# Edits to a minibinder against a YlbF family regulator

The target was a YlbF family regulator from Eubacteriales.

Target sequence: MGEMKEVYEHAQSLGQALADSPIFTRMQTAQAAVELSGVASACIALYQTKRNELQQLMATAGATPEQIHAASEDLELAEKALNENDEVKELLEAQAAFQQMMKQVNALIGFYVGGSASGEGSCSGSCESCAGCH

Starting binder sequence: PEELRRLLERFGSDPVEVAEVIRAYFEEALRRGDEEAVREAIEVARELYRRAKEAWERSPGDPEAEERYMVFMYLYYTLYFEAQ

Modelled complex:
């Protein structure tokens, strides 16, 4: 019981630091800007609609080249409108930055608790004759 | 992209074989976490799709152009959706 309390407290501290980070704040601000922009919200909804339509069409047996062409043109137009919207551009950039931070955080955690299968992390502490890898 | 392009030259011009090679390259790149190779595969697929689409638009009744368009469209969007 008490042993898990310390882990939970550090996890809470990490979560708070992430939530307070400029990278996370940037993403929240960008999300709010999109929600307040009717144009940005419409671009996202249209893109999602056209993306889903093409994906479903590709899963349909007997789809014709003309059907595929029309759906792909619609998706390309929706993507162009999406990528030209300033609020959407900022949101995408902020999301990418947050994903990169989370990737680095997860890699750091994995450095400390990973490697049990390979022994790489444990070699520094478990090499019987070669702690410090003699 | 030149390593993948060189591999494709060895398989001739059969669109199905070309698509299978690109897909295998993409899946291996995903498995090993090679983000650059993933992007390379998608970019090659996009270029093949773009060229096949243009050729089909110029000759919409040509069965060979239609086959290439369908094969490379399916390849490109399959990779596009899997990389999301």
């Amino acid at each position: 019981m008490g042993e898990m309390k310390e882990v939970y407290e550090h996890a809470q501290s990490l979560g708070q630091a992430l939530a307070d980070s400029p990278i996370f704040t940037r993403m929240q601000t960008a999300q709010a800007a999109v929600e307040l922009s009717g144009v940005a919200s419409a671009c996202i909804a249209l893109y999602q609609t056209k993306r889903n339509e093409l994906q479903q069409l590709m899963a349909t047996a007997g789809a014709t080249p003309e059907q595929i062409h029309a759906a792909s043109e619609d998706l390309e137009l929706a993507e162009k409108a999406l990528n030209e919207n300033d609020e959407v551009k900022e949101l995408l950039e902020a999301q990418a930055a947050f994903q990169q931070m989370m990737k680095q955080v997860n890699a750091l955690i994995g450095f400390y608790v990973g490697g049990s299968a390979s022994g790489e992390g444990s070699c520094s502490g478990s090499c019987e004759s070669c702690a410090g890898c003699h | 992209p030149e390593e993948l392009r060189r591999l494709l030259e060895r398989f001739g011009s059969d669109p199905v074989e070309v698509a299978e090679v690109i897909r295998a390259y993409f899946e291996e790149a995903l498995r090993r976490g090679d983000e650059e190779a993933v992007r390379e595969a998608i970019e090659v697929a996009r270029e093949l799709y773009r060229r096949a689409k243009e050729a089909w638009e110029r000759s919409p009744g040509d069965p060979e152009a239609e086959e290439r368009y369908m094969v490379f469209m399916y390849l490109y969007y399959t990779l596009y959706f899997e990389a999301q």

All structures and binding effects were predicted rather than measured, and may be mistaken.

## Y74Q

With Y74Q, the binder likely ranked below the starting design, which remained the baseline. Y74, on binder helix 4, had rested against target M58, whereas the glutamine variant could not be placed reliably. An aromatic ring probably suited the greasy methionine better than a polar amide did.

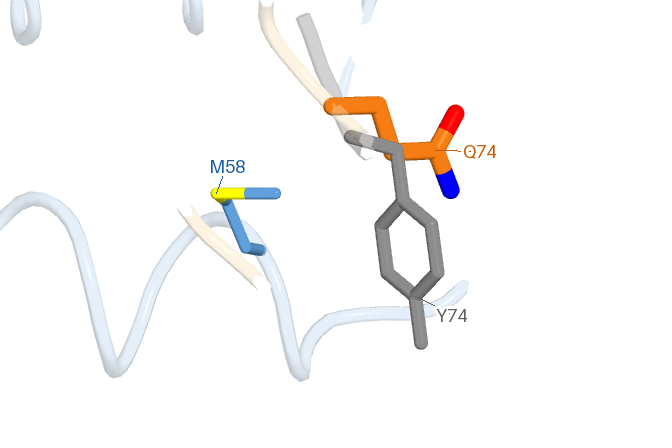
Y74Q beside target M58, with the old side chain gray, the new one orange and the target residue blue. Only one of the repeated predictions is pictured each time, with dashes for its possible hydrogen bonds; some don't hold up in repeat predictions, and the text doesn't count them.

## M73W/F81Q

The M73W/F81Q variant's predicted grip was looser than the baseline's. On helix 4, M73 had contacted target M58 and I68, and F81 had lain against target R51 and Q55. The new binding arrangement was uncertain. Crowding by tryptophan, loss of the phenyl ring, or both could have been responsible.

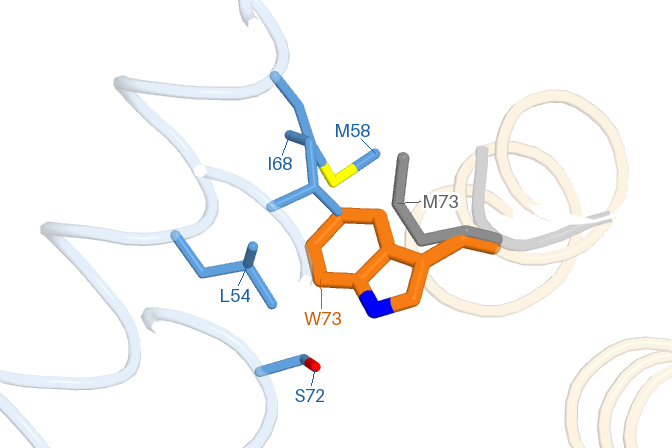
M73W overlaid on the earlier pose, with target L54, M58, I68 and S72.

## Y77F

Y77F was predicted to underperform the baseline. Y77, on helix 4, had nestled among target L54, M58, S72 and L75, and no dependable pose emerged without its hydroxyl. This mostly hydrophobic patch may have preferred a larger ring system or one bearing a polar group.

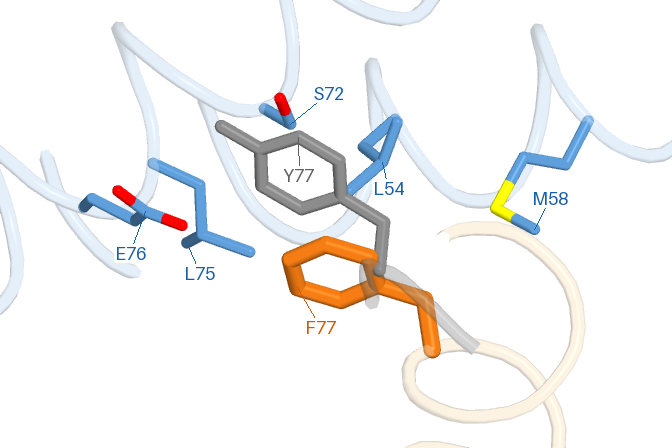
Y77F with target L54, M58, S72, L75 and E76.

## W56K/M70A

Modelled binding deteriorated with W56K/M70A. W56, on helix 3, had covered target P65, E66 and H69, while M70, on helix 4, had met target P65 and I68. The variant's placement was unresolved. Both edits removed nonpolar surface around the target proline, a plausible cost that could not be assigned to either alone.

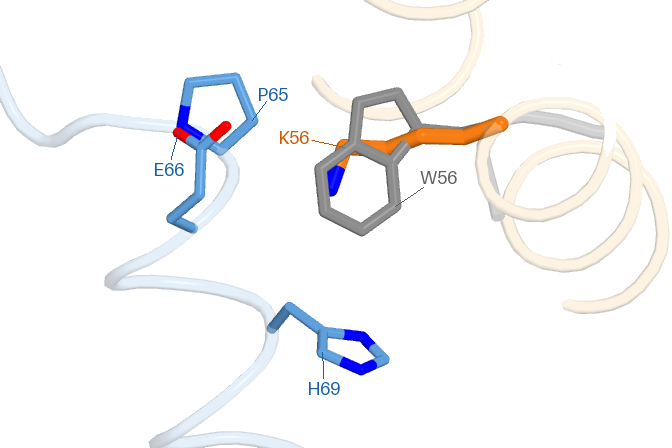
W56K overlaid on the earlier pose, with target P65, E66 and H69.

## Y69F/Q84M

With Y69F/Q84M, the binder likely fell behind the baseline. Y69, on helix 4, had leaned on target P65 and H69, and Q84, in the terminal loop, had only grazed target Y47 and R51. Both edits removed hydrogen-bonding groups, but without a trustworthy model of the complex, the cause remained unclear.

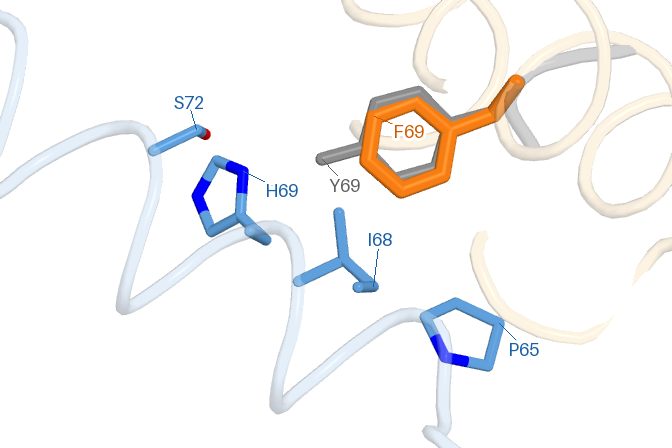
Y69F overlaid on the earlier pose, with target P65, I68, H69 and S72.

## Q84E

The Q84E variant's computed grip was about as tight as before. Glancing contact with target Y47 and R51 gave way to a salt bridge with R51, and binder Y74 gained a hydrogen bond to the backbone of target M58. A charge pair at a mobile chain end may have been worth little. The edit was not kept.

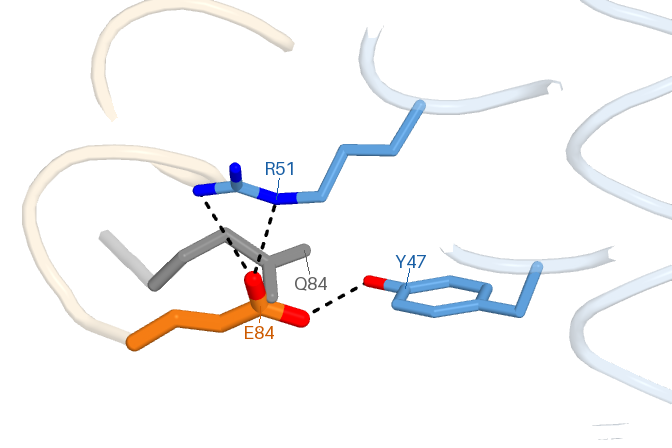
Q84E with target Y47 and R51.

## M73R

Against the baseline, M73R was expected to underperform. The methionine had packed against target M58 and I68, but the arginine variant found no convincing pose. These hydrophobic neighbors probably offered a bulky, charged group nothing in exchange for the water it would have to shed.

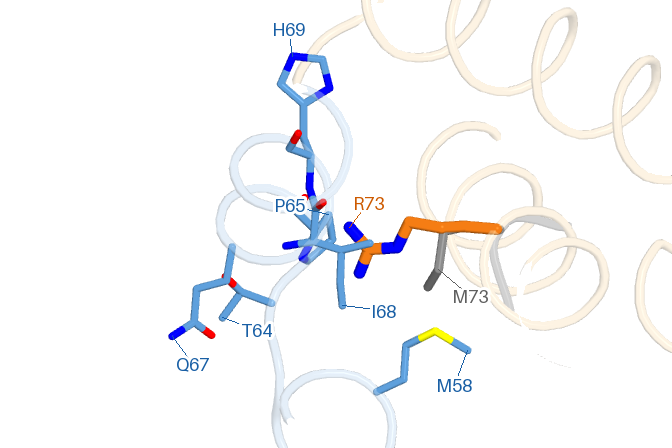
M73R overlaid on the earlier pose, with target M58, T64, P65, Q67, I68 and H69.

## K53T/F81S

Predicted binding weakened with K53T/F81S. K53, on helix 3, had formed salt bridges with target E73 and E76, and F81 had lain along target R51 and Q55. The new contacts could not be established. Threonine lacked the charge and serine the broad packing face, so either edit could have contributed.

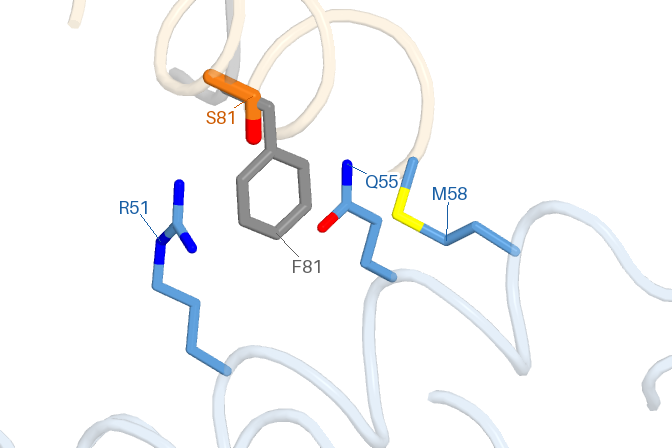
F81S overlaid on the earlier pose, with target R51, Q55 and M58.

## E66Y/Q84N

With E66Y/Q84N, the binder likely ranked below the baseline, still the starting design. Binder E66, on helix 4, had touched target P65, while Q84 had brushed target Y47 and R51. The variant could not be positioned with confidence, and those modest contacts did not explain the decline.

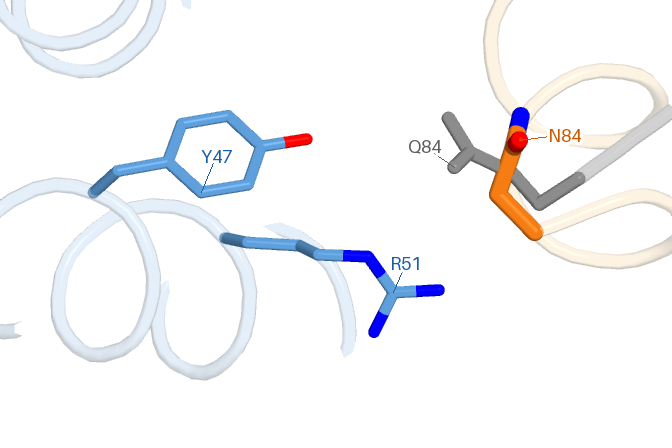
Q84N with target Y47 and R51.

## Y77W

The Y77W variant's predicted grip was tighter than before, and it became the baseline. Tryptophan kept the contacts with target L54, M58, S72 and L75 and also reached E76. Elsewhere, binder M73 gained contact with target H69, and binder E66 lost contact with target P65. The larger indole probably filled its patch more completely while retaining a hydrogen-bond donor.

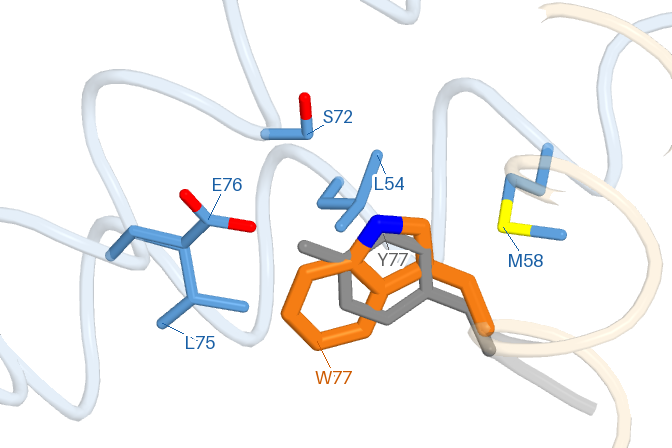
Y77W with target L54, M58, S72, L75 and E76.

## W77V/F81V

W77V/F81V was predicted to underperform the new baseline by a wide margin. W77 had spanned target L54, M58, S72, L75 and E76, while F81, a helical turn away, had met target R51, L54, Q55 and M58. No credible complex emerged. The short, branched valines presumably could not reach across the surface those rings had covered.

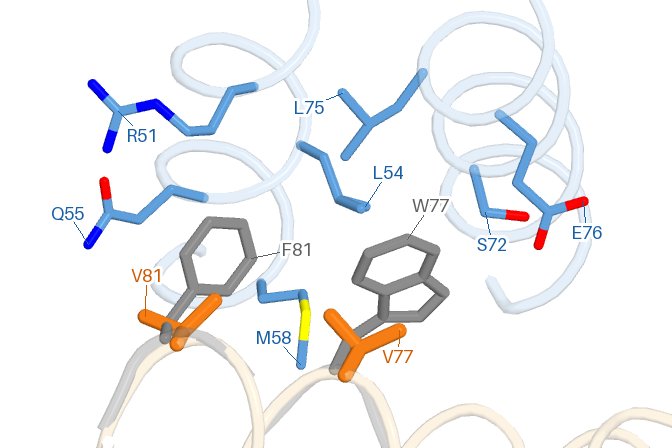
W77V/F81V overlaid on the earlier pose, with target R51, L54, Q55, M58, S72, L75 and E76.

## Y74D

Computed binding deteriorated with Y74D. Tyrosine had packed against target M58, whereas aspartate scarcely reached it. Together with Y74Q, this suggested that the methionine needed a broad nonpolar partner, which smaller polar side chains could not supply.

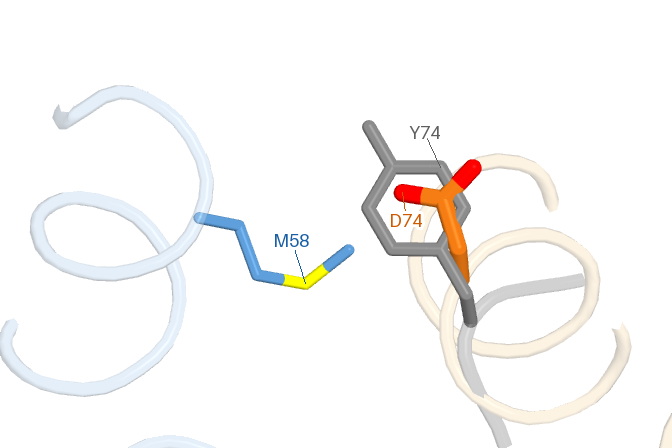
Y74D with target M58.

## Y80E

With Y80E, the binder likely ranked below the baseline. Y80, on helix 4, had hydrogen-bonded to target Y47. Glutamate gave up that bond and sat near target E79, where the like charges probably repelled. Binder W77 also lost contact with target S72, as did binder F81 with target L54.

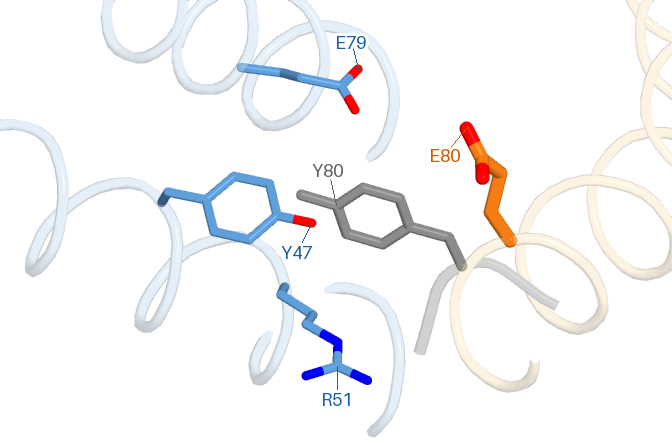
Y80E with target Y47, R51 and E79.

## Y69T

The Y69T variant's modelled grip was essentially unchanged. In the baseline, Y69 had both packed against and hydrogen-bonded to target H69, while threonine made no lasting contact. Binder M70, M73 and Y74 gained contacts with target H69, S72 and I68, respectively, perhaps offsetting the loss. The edit was not carried forward.

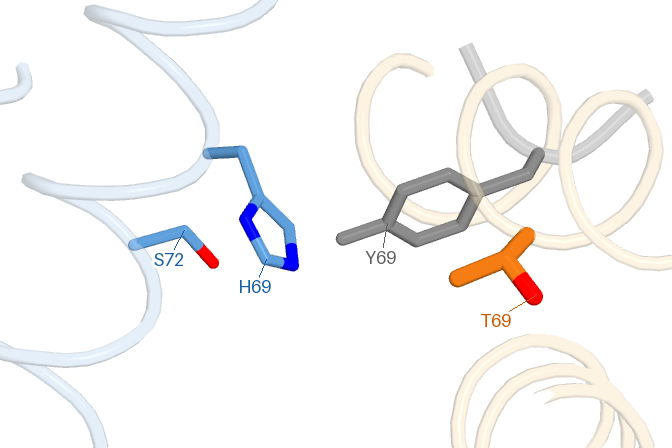
Y69T with target H69 and S72.

## T78V

T78V roughly matched the baseline in predicted binding and was not retained. At this helix 4 position, threonine and the similarly shaped valine both only skimmed target M58. Exchanging a hydroxyl for a methyl probably mattered little at the fringe of the interface.

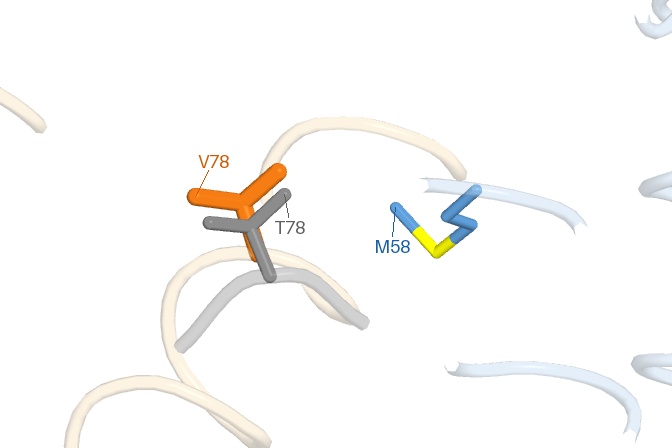
T78V with target M58.

## Y49E

Predicted binding deteriorated sharply with Y49E. Y49, on helix 3, had hydrogen-bonded to target S72 and E76 and rested against the latter. The variant had no well-defined pose. Repulsion was a plausible cause, since the edit introduced a negative charge facing the acidic stretch around target E73 and E76.

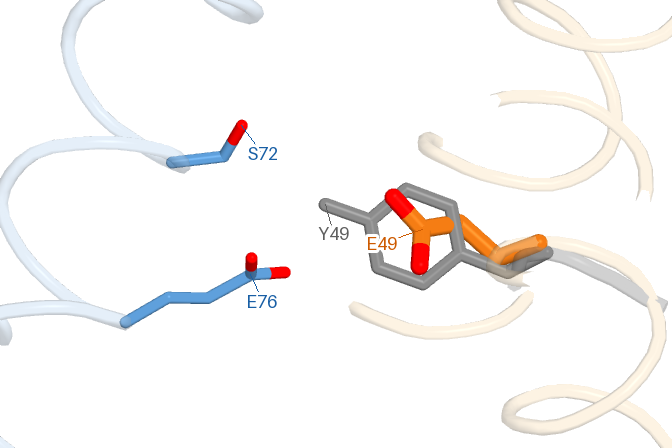
Y49E overlaid on the earlier pose, with target S72 and E76.

## W77L

With W77L, the binder likely ranked far below the baseline. The indole had covered target L54, M58, S72, L75 and E76, and the leucine variant could not be placed reliably. Hydrophobicity alone appeared insufficient here, as the variants at this position pointed to a need for a large, flat ring system.

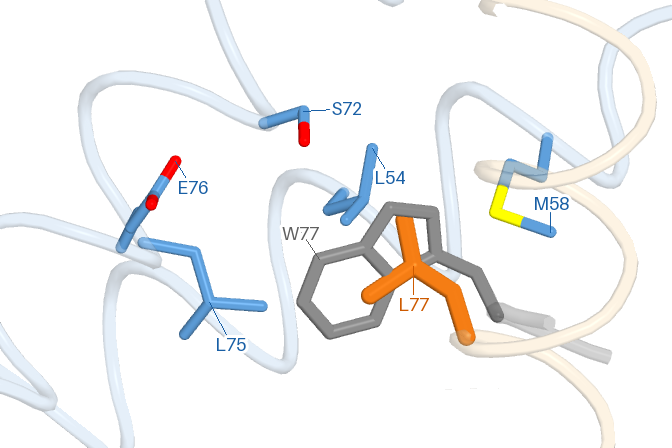
W77L with target L54, M58, S72, L75 and E76.

## R50N/Y80K

The R50N/Y80K variant's computed grip was tighter than before, and both edits joined Y77W in the baseline. Position 50, on helix 3, made no persistent target contact before or after. Position 80 traded its hydrogen bond with target Y47 for a salt bridge with target E79. Binder K53, W56 and E66 gained packing against target H69, E66 and P65, respectively, while binder W77 lost contact with target S72, and binder F81 with target L54. Charge complementarity would fit both this result and that of Y80E, although Y80K was never tested apart from R50N.

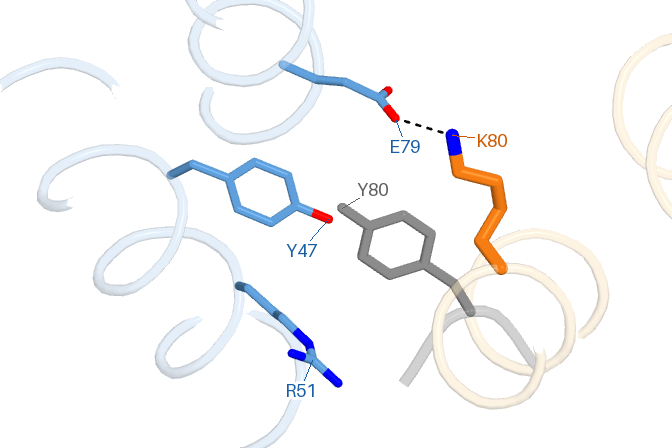
Y80K with target Y47, R51 and E79.

## Y49V

Y49V was predicted to outperform the baseline and was kept. Valine gave up the tyrosine's hydrogen bonds to target S72 and E76 and made no stable contact of its own. Binder R46 replaced binder K53 as the salt-bridge partner of target E76, binder W77 regained contact with target S72, and binder M70 reached target T64. A small, neutral residue may have made room for its neighbors without bringing the repulsion suspected for glutamate.

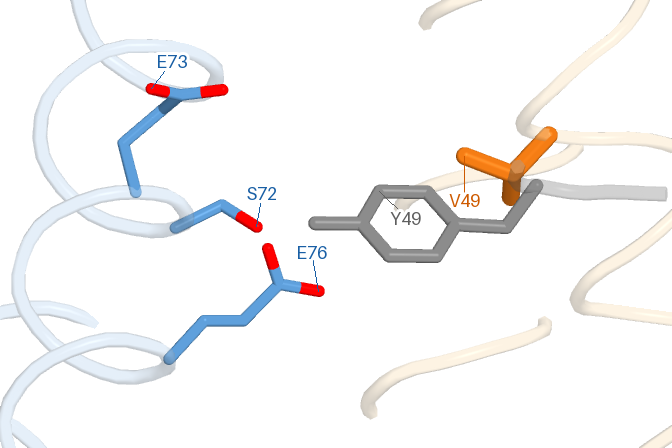
Y49V with target S72, E73 and E76.

## Y49V/R50N/Y77W/Y80K in combination

The best design overall carried Y49V/R50N/Y77W/Y80K. It was predicted to bind far better than the starting design, with moderate confidence in the modelled interface.

Final binder sequence: PEELRRLLERFGSDPVEVAEVIRAYFEEALRRGDEEAVREAIEVARELVNRAKEAWERSPGDPEAEERYMVFMYLYWTLKFEAQ

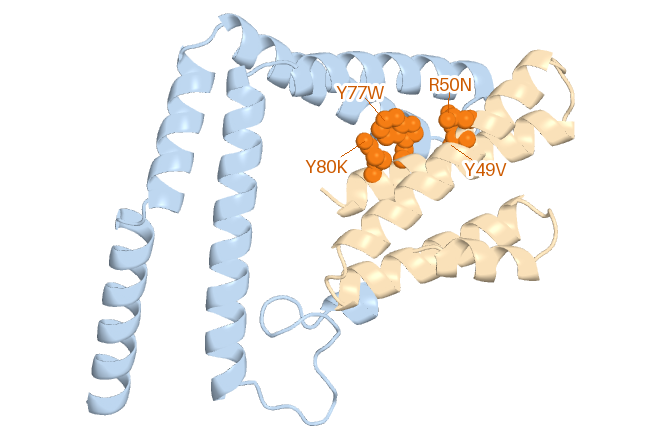
The whole final complex, with the target pale blue, the binder pale orange and the side chains changed by Y49V/R50N/Y77W/Y80K as orange spheres.

The predictions favored a large aromatic residue at binder position 77, best supplied by tryptophan, which lay against target L54, M58, L75 and E76 and hydrogen-bonded to S72. Around it, they favored keeping nonpolar packing: binder M73 and Y74 near target M58 and I68, binder W56 and M70 around target P65, and binder F81 against target R51, L54, Q55 and L75. The evidence for W56, M70 and F81 came only from paired edits.

Opposite the target's acidic E76, E73 and E79, the favored design placed the positively charged R46, K53 and K80, respectively, with a small, neutral residue at binder position 49. Binder positions 69, 78 and 84 each tolerated the one edit tested alone. The predictions argued against acidic residues at binder positions 49 and 80, arginine at 73, smaller polar residues at 74, and smaller side chains at 77.